The starting design is a 112-residue nanobody (VHH), and it has no well-defined position on its target, a bacterial DUF3850 domain-containing protein. All the structures and binding effects described here come from prediction, and none from an experiment.

Target sequence: MSRQHHYLKCETEYFQAIECGEKKFEFRKNDRNFTEYDMVYLVETVQEIETGRTLPALEIKYILYGPAFGLPEEYCIFNW

Starting nanobody: EVQLVESGGGLVQAGGSLRLSCVASGITISLHLIAWYRQPPGNERDWVATIFEGRLFYADSVKGRFTVSRDNAKNTLYLQMNSLEPEDTATYYCWDLFHNIWGQGTLVTVSS

In silico complex, binder last:
Amino acid sequence: MSRQHHYLKCETEYFQAIECGEKKFEFRKNDRNFTEYDMVYLVETVQEIETGRTLPALEIKYILYGPAFGLPEEYCIFNW
Amino acid sequence: EVQLVESGGGLVQAGGSLRLSCVASGITISLHLIAWYRQPPGNERDWVATIFEGRLFYADSVKGRFTVSRDNAKNTLYLQMNSLEPEDTATYYCWDLFHNIWGQGTLVTVSS
């Protein structure tokens, strides 16, 4: 089992909410095979253009795979 | 602490429209997974719709008839129900996944 490292773009309003601790979950299409123990680096964007800011690494502690709660199979929710 | 309060239910004739509201406190509704469920009389709660970070998902039975929207300034989620049918009769609940909190429900009755 290998820990993966994921760099993920995150639009500024959600990036800032994560930065201040208000947002503690991510909802993403599971196109990178996210698993528990993986590290996530959120890269701030504005209209998909990177600002140059990246949050410190976040370790996925729990992940819920779809289908569930109206989520399609391709999607997952994870927190740190 | 975290609280969801539904409103807007009532009696409406088939083919009619109704808008439900879910007012949240203790959370920022735009940062949470919030779902609408409904419980028909004598039946289990059924999933209706989900919103998470602007992404919308609907049960097949309500697609094209129901629309979820959000007013972030009022921390309020809406369920616009159009083309109502008697089988839409139910108590409607909003639900926050992250805290596993339900509102008290609002009754919708659709007469033929």

Residues are numbered sequentially along each chain, without an antibody numbering scheme. Mutations are always in the binder, and each variant is compared with the parent sequence, the best design up to that point.

Does L31R, in CDR1, favour binding or disfavour it?

Result: It is predicted to disfavour it. Neither the leucine nor the charged arginine version settles on the target, so contacts cannot explain the difference. The parent sequence stays.

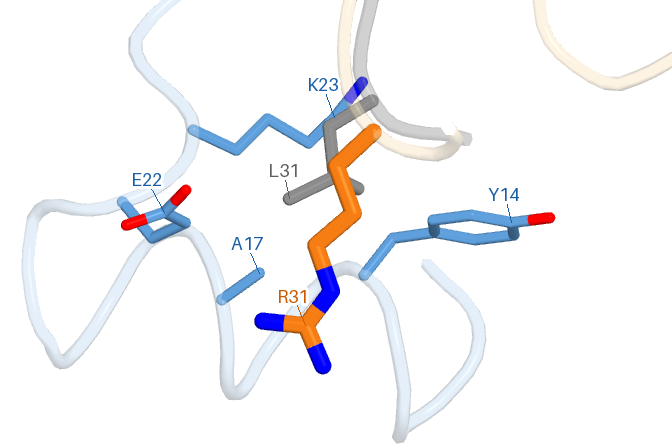
L31R near target Y14, A17, E22 and K23, with the old side chain gray, the new one orange and target residues blue. Only one of the repeated predictions is pictured each time, with dashes for its possible hydrogen bonds; the text goes by what most predictions agree on, which may be fewer bonds.

Should T28G, T50V and W95F, one in each CDR, be considered a gain-of-binding variant?

Result: No, it loses predicted binding and is dropped. Placement remains uncertain, and the three effects cannot be separated.

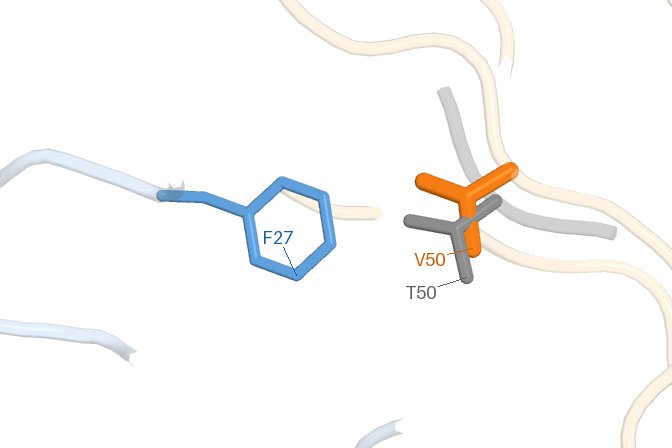
T50V near target F27, with the old binder laid onto the new pose.

If F52M were made in CDR2, would you expect a stronger or weaker binder?

Result: Stronger, by prediction. The binder now has a defined pose, with its M52 against target F25, F27 and I77. A flexible methionine probably fits this hydrophobic patch more easily than a rigid ring. F52M is carried forward.

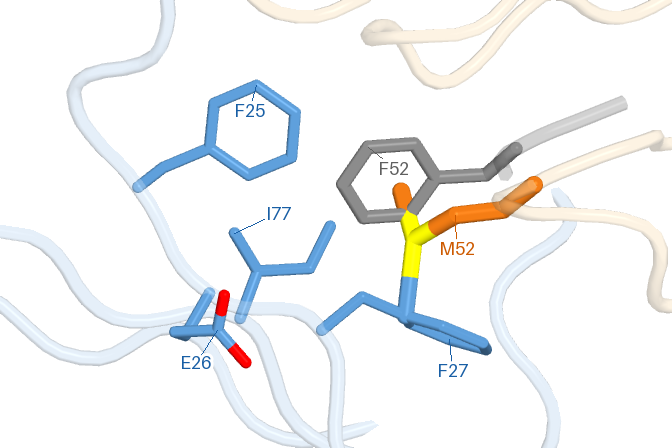
F52M with target F25, E26, F27 and I77.

Does S30Y, in CDR1, make the association less stable?

Result: No, modelled stability is about the same. Serine only grazes target Y14, whereas tyrosine rests against it, but the added contact brings no evident benefit. The binder keeps S30.

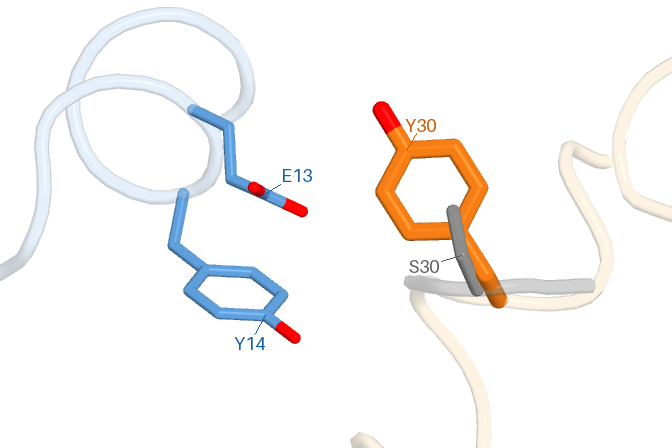
S30Y beside target E13 and Y14.

Would L31D leave the binder holding the target any differently?

Result: Yes, it is expected to bind more weakly. The binder's L31 lies against target Y14, A17 and E22, and with aspartate the pose becomes uncertain. Since arginine also fared worse, the position probably prefers a nonpolar side chain to either charge. Leucine stays.

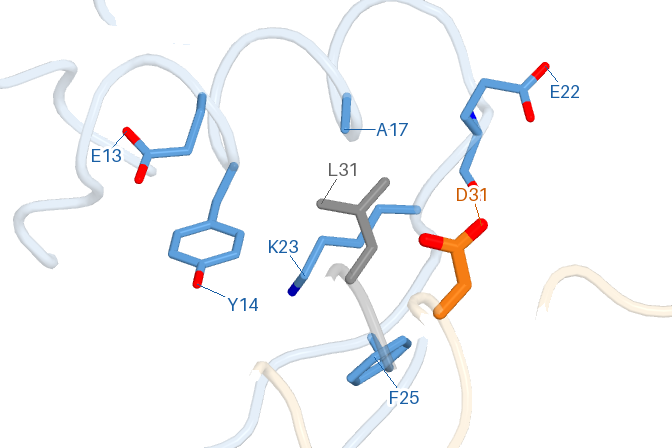
L31D among target E13, Y14, A17, E22, K23 and F25.

Do the CDR2 mutations M52F, R55E and F57D favour binding or disfavour it?

Result: They strongly disfavour predicted binding and are discarded. All three original residues touch target F27, and the binder's R55 and F57 also reach target Y75. The variant has no reliable pose. Two acids plausibly suit this aromatic surface badly, though the earlier phenylalanine returns at 52 as well.

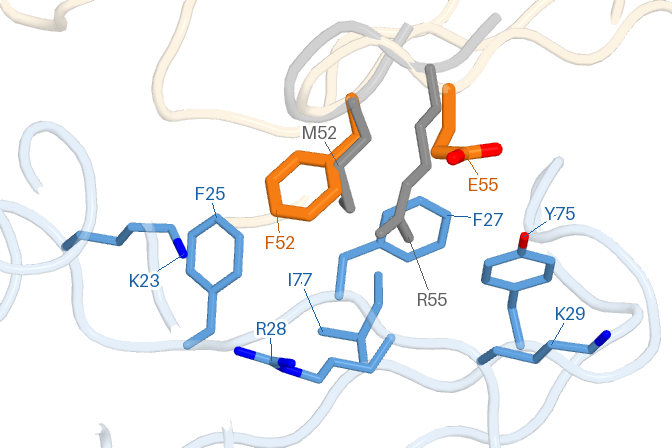
M52F and R55E with target K23, F25, F27, R28, K29, Y75 and I77.

Should L31S and L33I in CDR1, with E53D in CDR2, count as a gain-of-binding variant?

Result: No, computed binding falls, and the parent sequence stands. Before the change, the binder's L33 brushes target F25 and I77, while its E53 forms a salt bridge with target K23. Afterwards the pose is unclear. A shorter acid may miss the lysine, and serine offers less packing at 31, but neither effect is isolated.

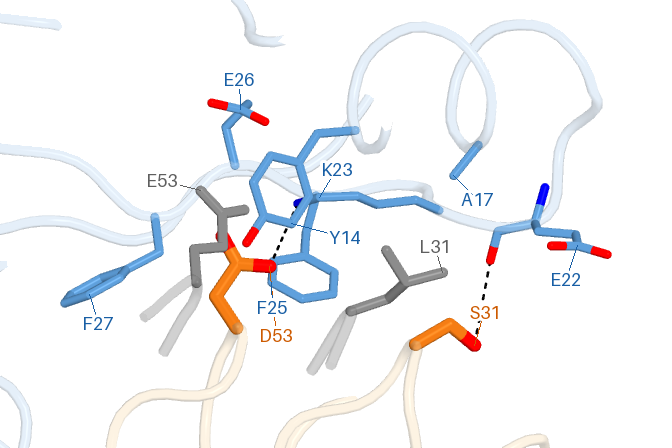
E53D and L31S with target Y14, A17, E22, K23, F25, E26 and F27.

If S30R, H32S and R55K were made together, would the binder be stronger or weaker?

Result: Stronger, in the prediction. The binder's R30 gains a salt bridge with target E13. Position 32 gives up its contact with target F25, and position 55 keeps target F27 but loses Y75. No single mutation can claim the gain, and all three enter the parent sequence.

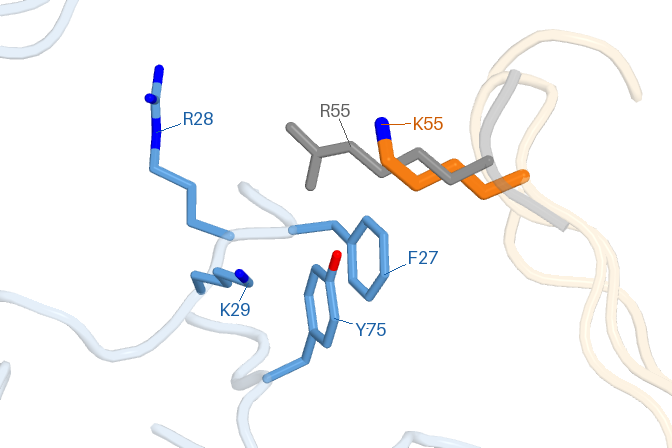
R55K with target F27, R28, K29 and Y75.

Does T50F, in CDR2, make the association less stable?

Result: Yes, the modelled association is less stable. Threonine lightly touches target F69 and G70, and phenylalanine leaves the binder without a dependable placement. There may be too little room for a ring beside this target loop. The binder retains T50.

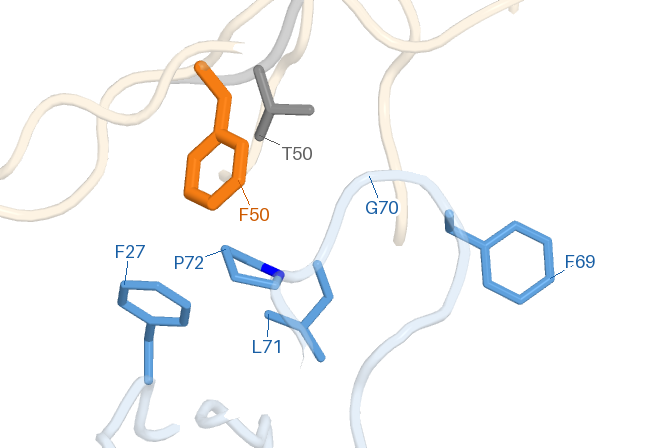
T50F with target F27, F69, G70, L71 and P72.

Would S32N, F57L and L97F, spread over the three CDRs, change how the binder holds the target?

Result: Yes, it is predicted to bind far more weakly. In the parent sequence, which is kept, S32 has no steady partner, F57 meets target F27 and P72, and L97 meets target F69. The pose is lost although 57 and 97 remain hydrophobic, which suggests that shape matters too.

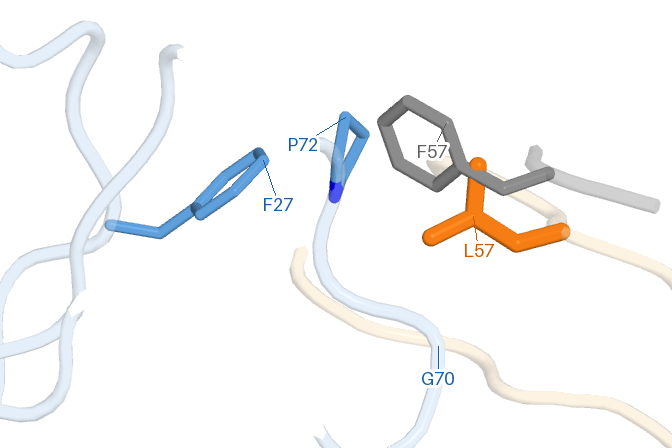
F57L with target F27, G70 and P72.

Does S32A favour binding or disfavour it?

Result: Neither, the prediction suggests. Neither small side chain makes lasting contact with the target. In CDR3, the binder's L97 picks up target L64 and I77, and its F98 picks up target N79, without a net gain. Serine remains.

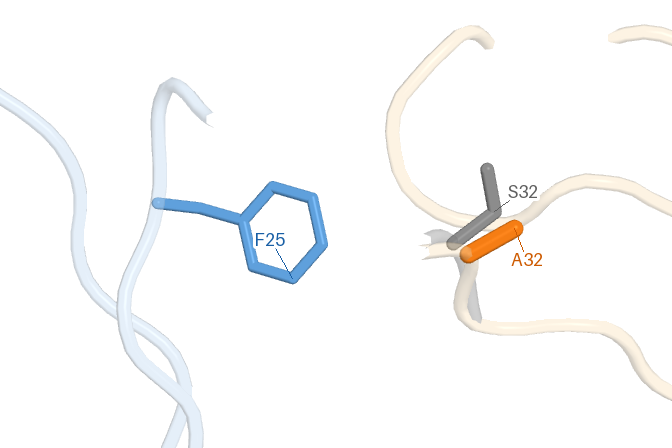
S32A near target F25.

Should E53R be considered a gain-of-binding variant?

Result: No, it loses predicted binding. The binder's E53 rests on target Y14 and pairs with K23, despite lying near the like-charged E26. With arginine there is no clear pose, so the attraction to the lysine probably outweighs that repulsion. Glutamate is kept.

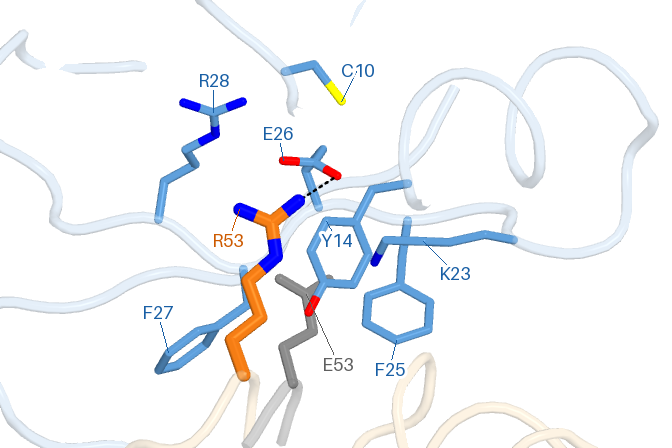
E53R with target C10, Y14, K23, F25, E26, F27 and R28.

If M52I were made, would you expect a stronger or weaker binder?

Result: Much stronger, as modelled. In the current parent sequence, methionine contacts only target F27, whereas isoleucine engages F25, F27 and I77. The binder's L33 and F57 also gain target L71. A compact, branched side chain seems to fill the patch and let its neighbours settle closer. M52I is carried forward.

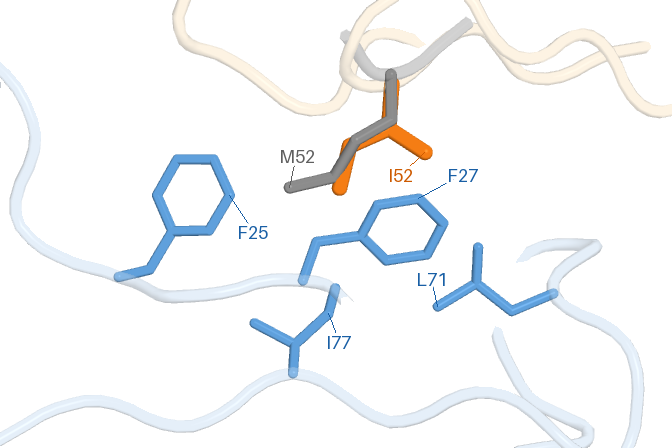
M52I with target F25, F27, L71 and I77.

Does I52E make the association less stable?

Result: Yes, far less stable in the prediction. Glutamate still touches target F25 and F27 and forms a salt bridge with K23, but it loses I77 and sits near the acidic E26. The binder's L33 shifts from target L71 to F25 and F27, and its W47 and T50 let go of target F69, although its Y37 gains a hydrogen bond to the target G70 backbone. The new polar contacts apparently cannot pay for a charge in a hydrophobic patch. Isoleucine stays.

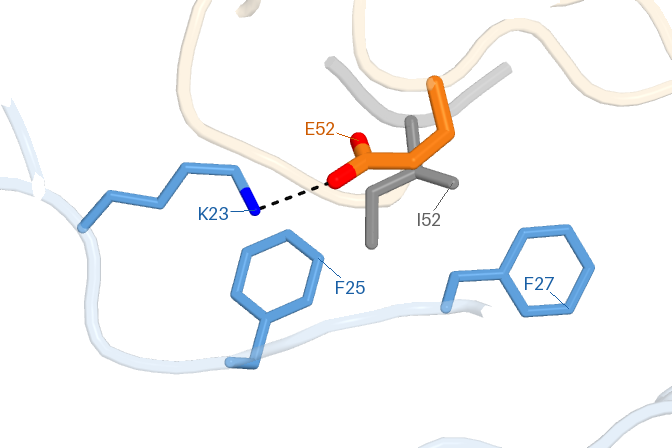
I52E with target K23, F25 and F27, with the old binder laid onto the new pose.

Would E53R, K55E and F57A leave the binder holding the target any differently?

Result: Yes, expected binding is much weaker, and the variant is set aside. No clear pose survives. The changes remove the acid paired with target K23, the lysine lying on target F27 and Y75, and the ring spanning target F27, L71, P72 and Y75. E53R is unfavourable alone, but the others' shares are unknown.

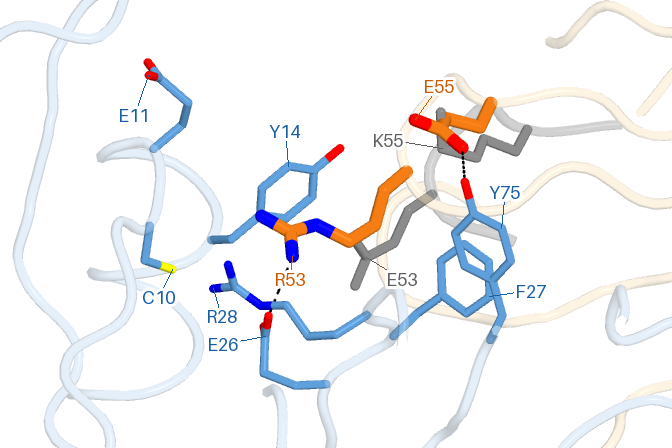
E53R and K55E with target C10, E11, Y14, E26, F27, R28 and Y75.

Does I52F favour binding or disfavour it?

Result: It strongly disfavours computed binding. Phenylalanine keeps target F25 and F27 but misses I77. The binder's L33, W47 and E53 lose target L71, F69 and F27, respectively. The ring is presumably too bulky to let the surfaces close, so I52 is retained.

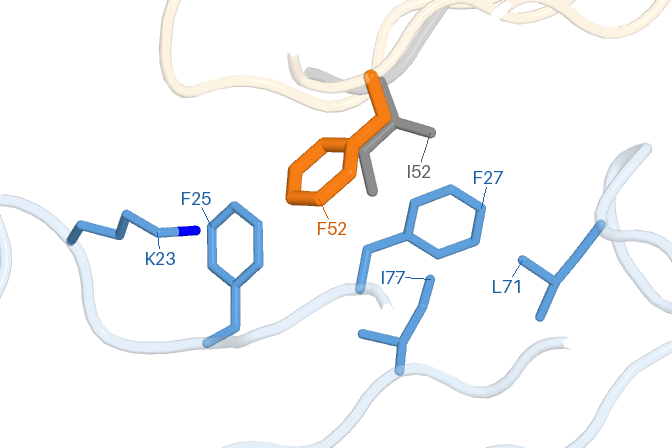
I52F with target K23, F25, F27, L71 and I77.

Should I52R and F57W, with F98N in CDR3, be considered a gain-of-binding variant?

Result: No, predicted binding drops sharply, and the parent sequence holds. The binder's I52 and F98 both cover target F25 and I77. Making them charged and polar, while enlarging the ring at 57, leaves no reliable pose. Lost hydrophobic packing is a likely cause, though the mutations cannot be judged separately.

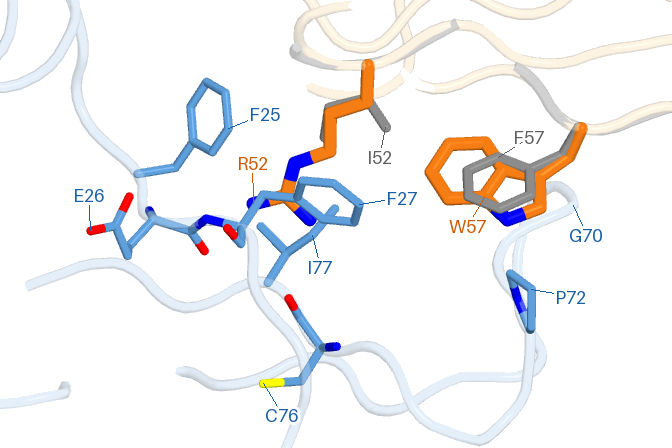
F57W and I52R with target F25, E26, F27, G70, P72, C76 and I77, with the variant laid onto the earlier design's pose.

If R30S were made, would you expect a stronger or weaker binder?

Result: Neither; predicted binding is comparable. The salt bridge with target E13 gives way to a faint touch on Y14, so that bridge appears dispensable here. The binder keeps R30.

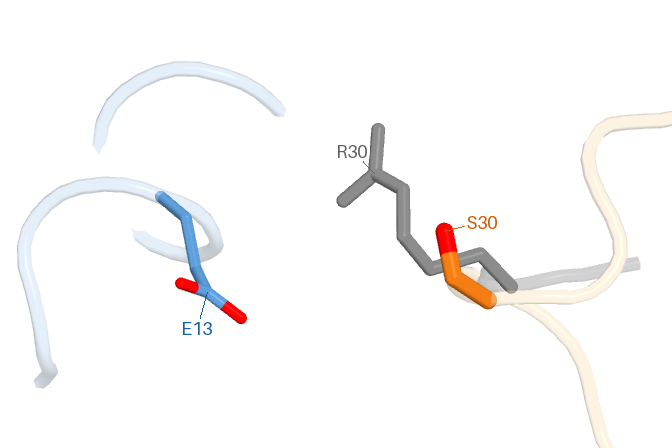
R30S beside target E13.

The best design overall carries S30R, H32S, F52I and R55K. It is predicted to bind far better than the start, with moderate confidence in the interface.

Final nanobody: EVQLVESGGGLVQAGGSLRLSCVASGITIRLSLIAWYRQPPGNERDWVATIIEGKLFYADSVKGRFTVSRDNAKNTLYLQMNSLEPEDTATYYCWDLFHNIWGQGTLVTVSS

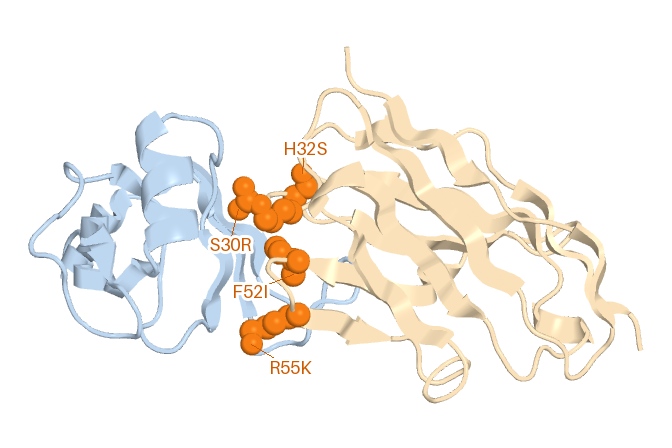
The final complex, with the target pale blue, the binder pale orange and the side chains that differ from the start as orange spheres.

What does this target want from a binder? The predictions favour hydrophobic cover for target F25, F27 and I77, above all through a compact, branched residue at binder position 52. Isoleucine does best there and methionine beats phenylalanine, while both phenylalanine and glutamate fall far short of isoleucine.

Around that centre, the predictions favour the binder's L31 against target Y14 and A17, its E53 paired with target K23, and its small T50, which hydrogen-bonds to the target F69 backbone. The binder's F57 and F98 extend the aromatic packing, K55 lies on target F27 and Y75, and W47, W95 and L97 meet target F69, though none of these is varied alone. Binder positions 30 and 32 tolerate the single changes tried. The changes to avoid are a charge at 31 or 52, a positive residue at 53, and a bulky ring at 50 or 52.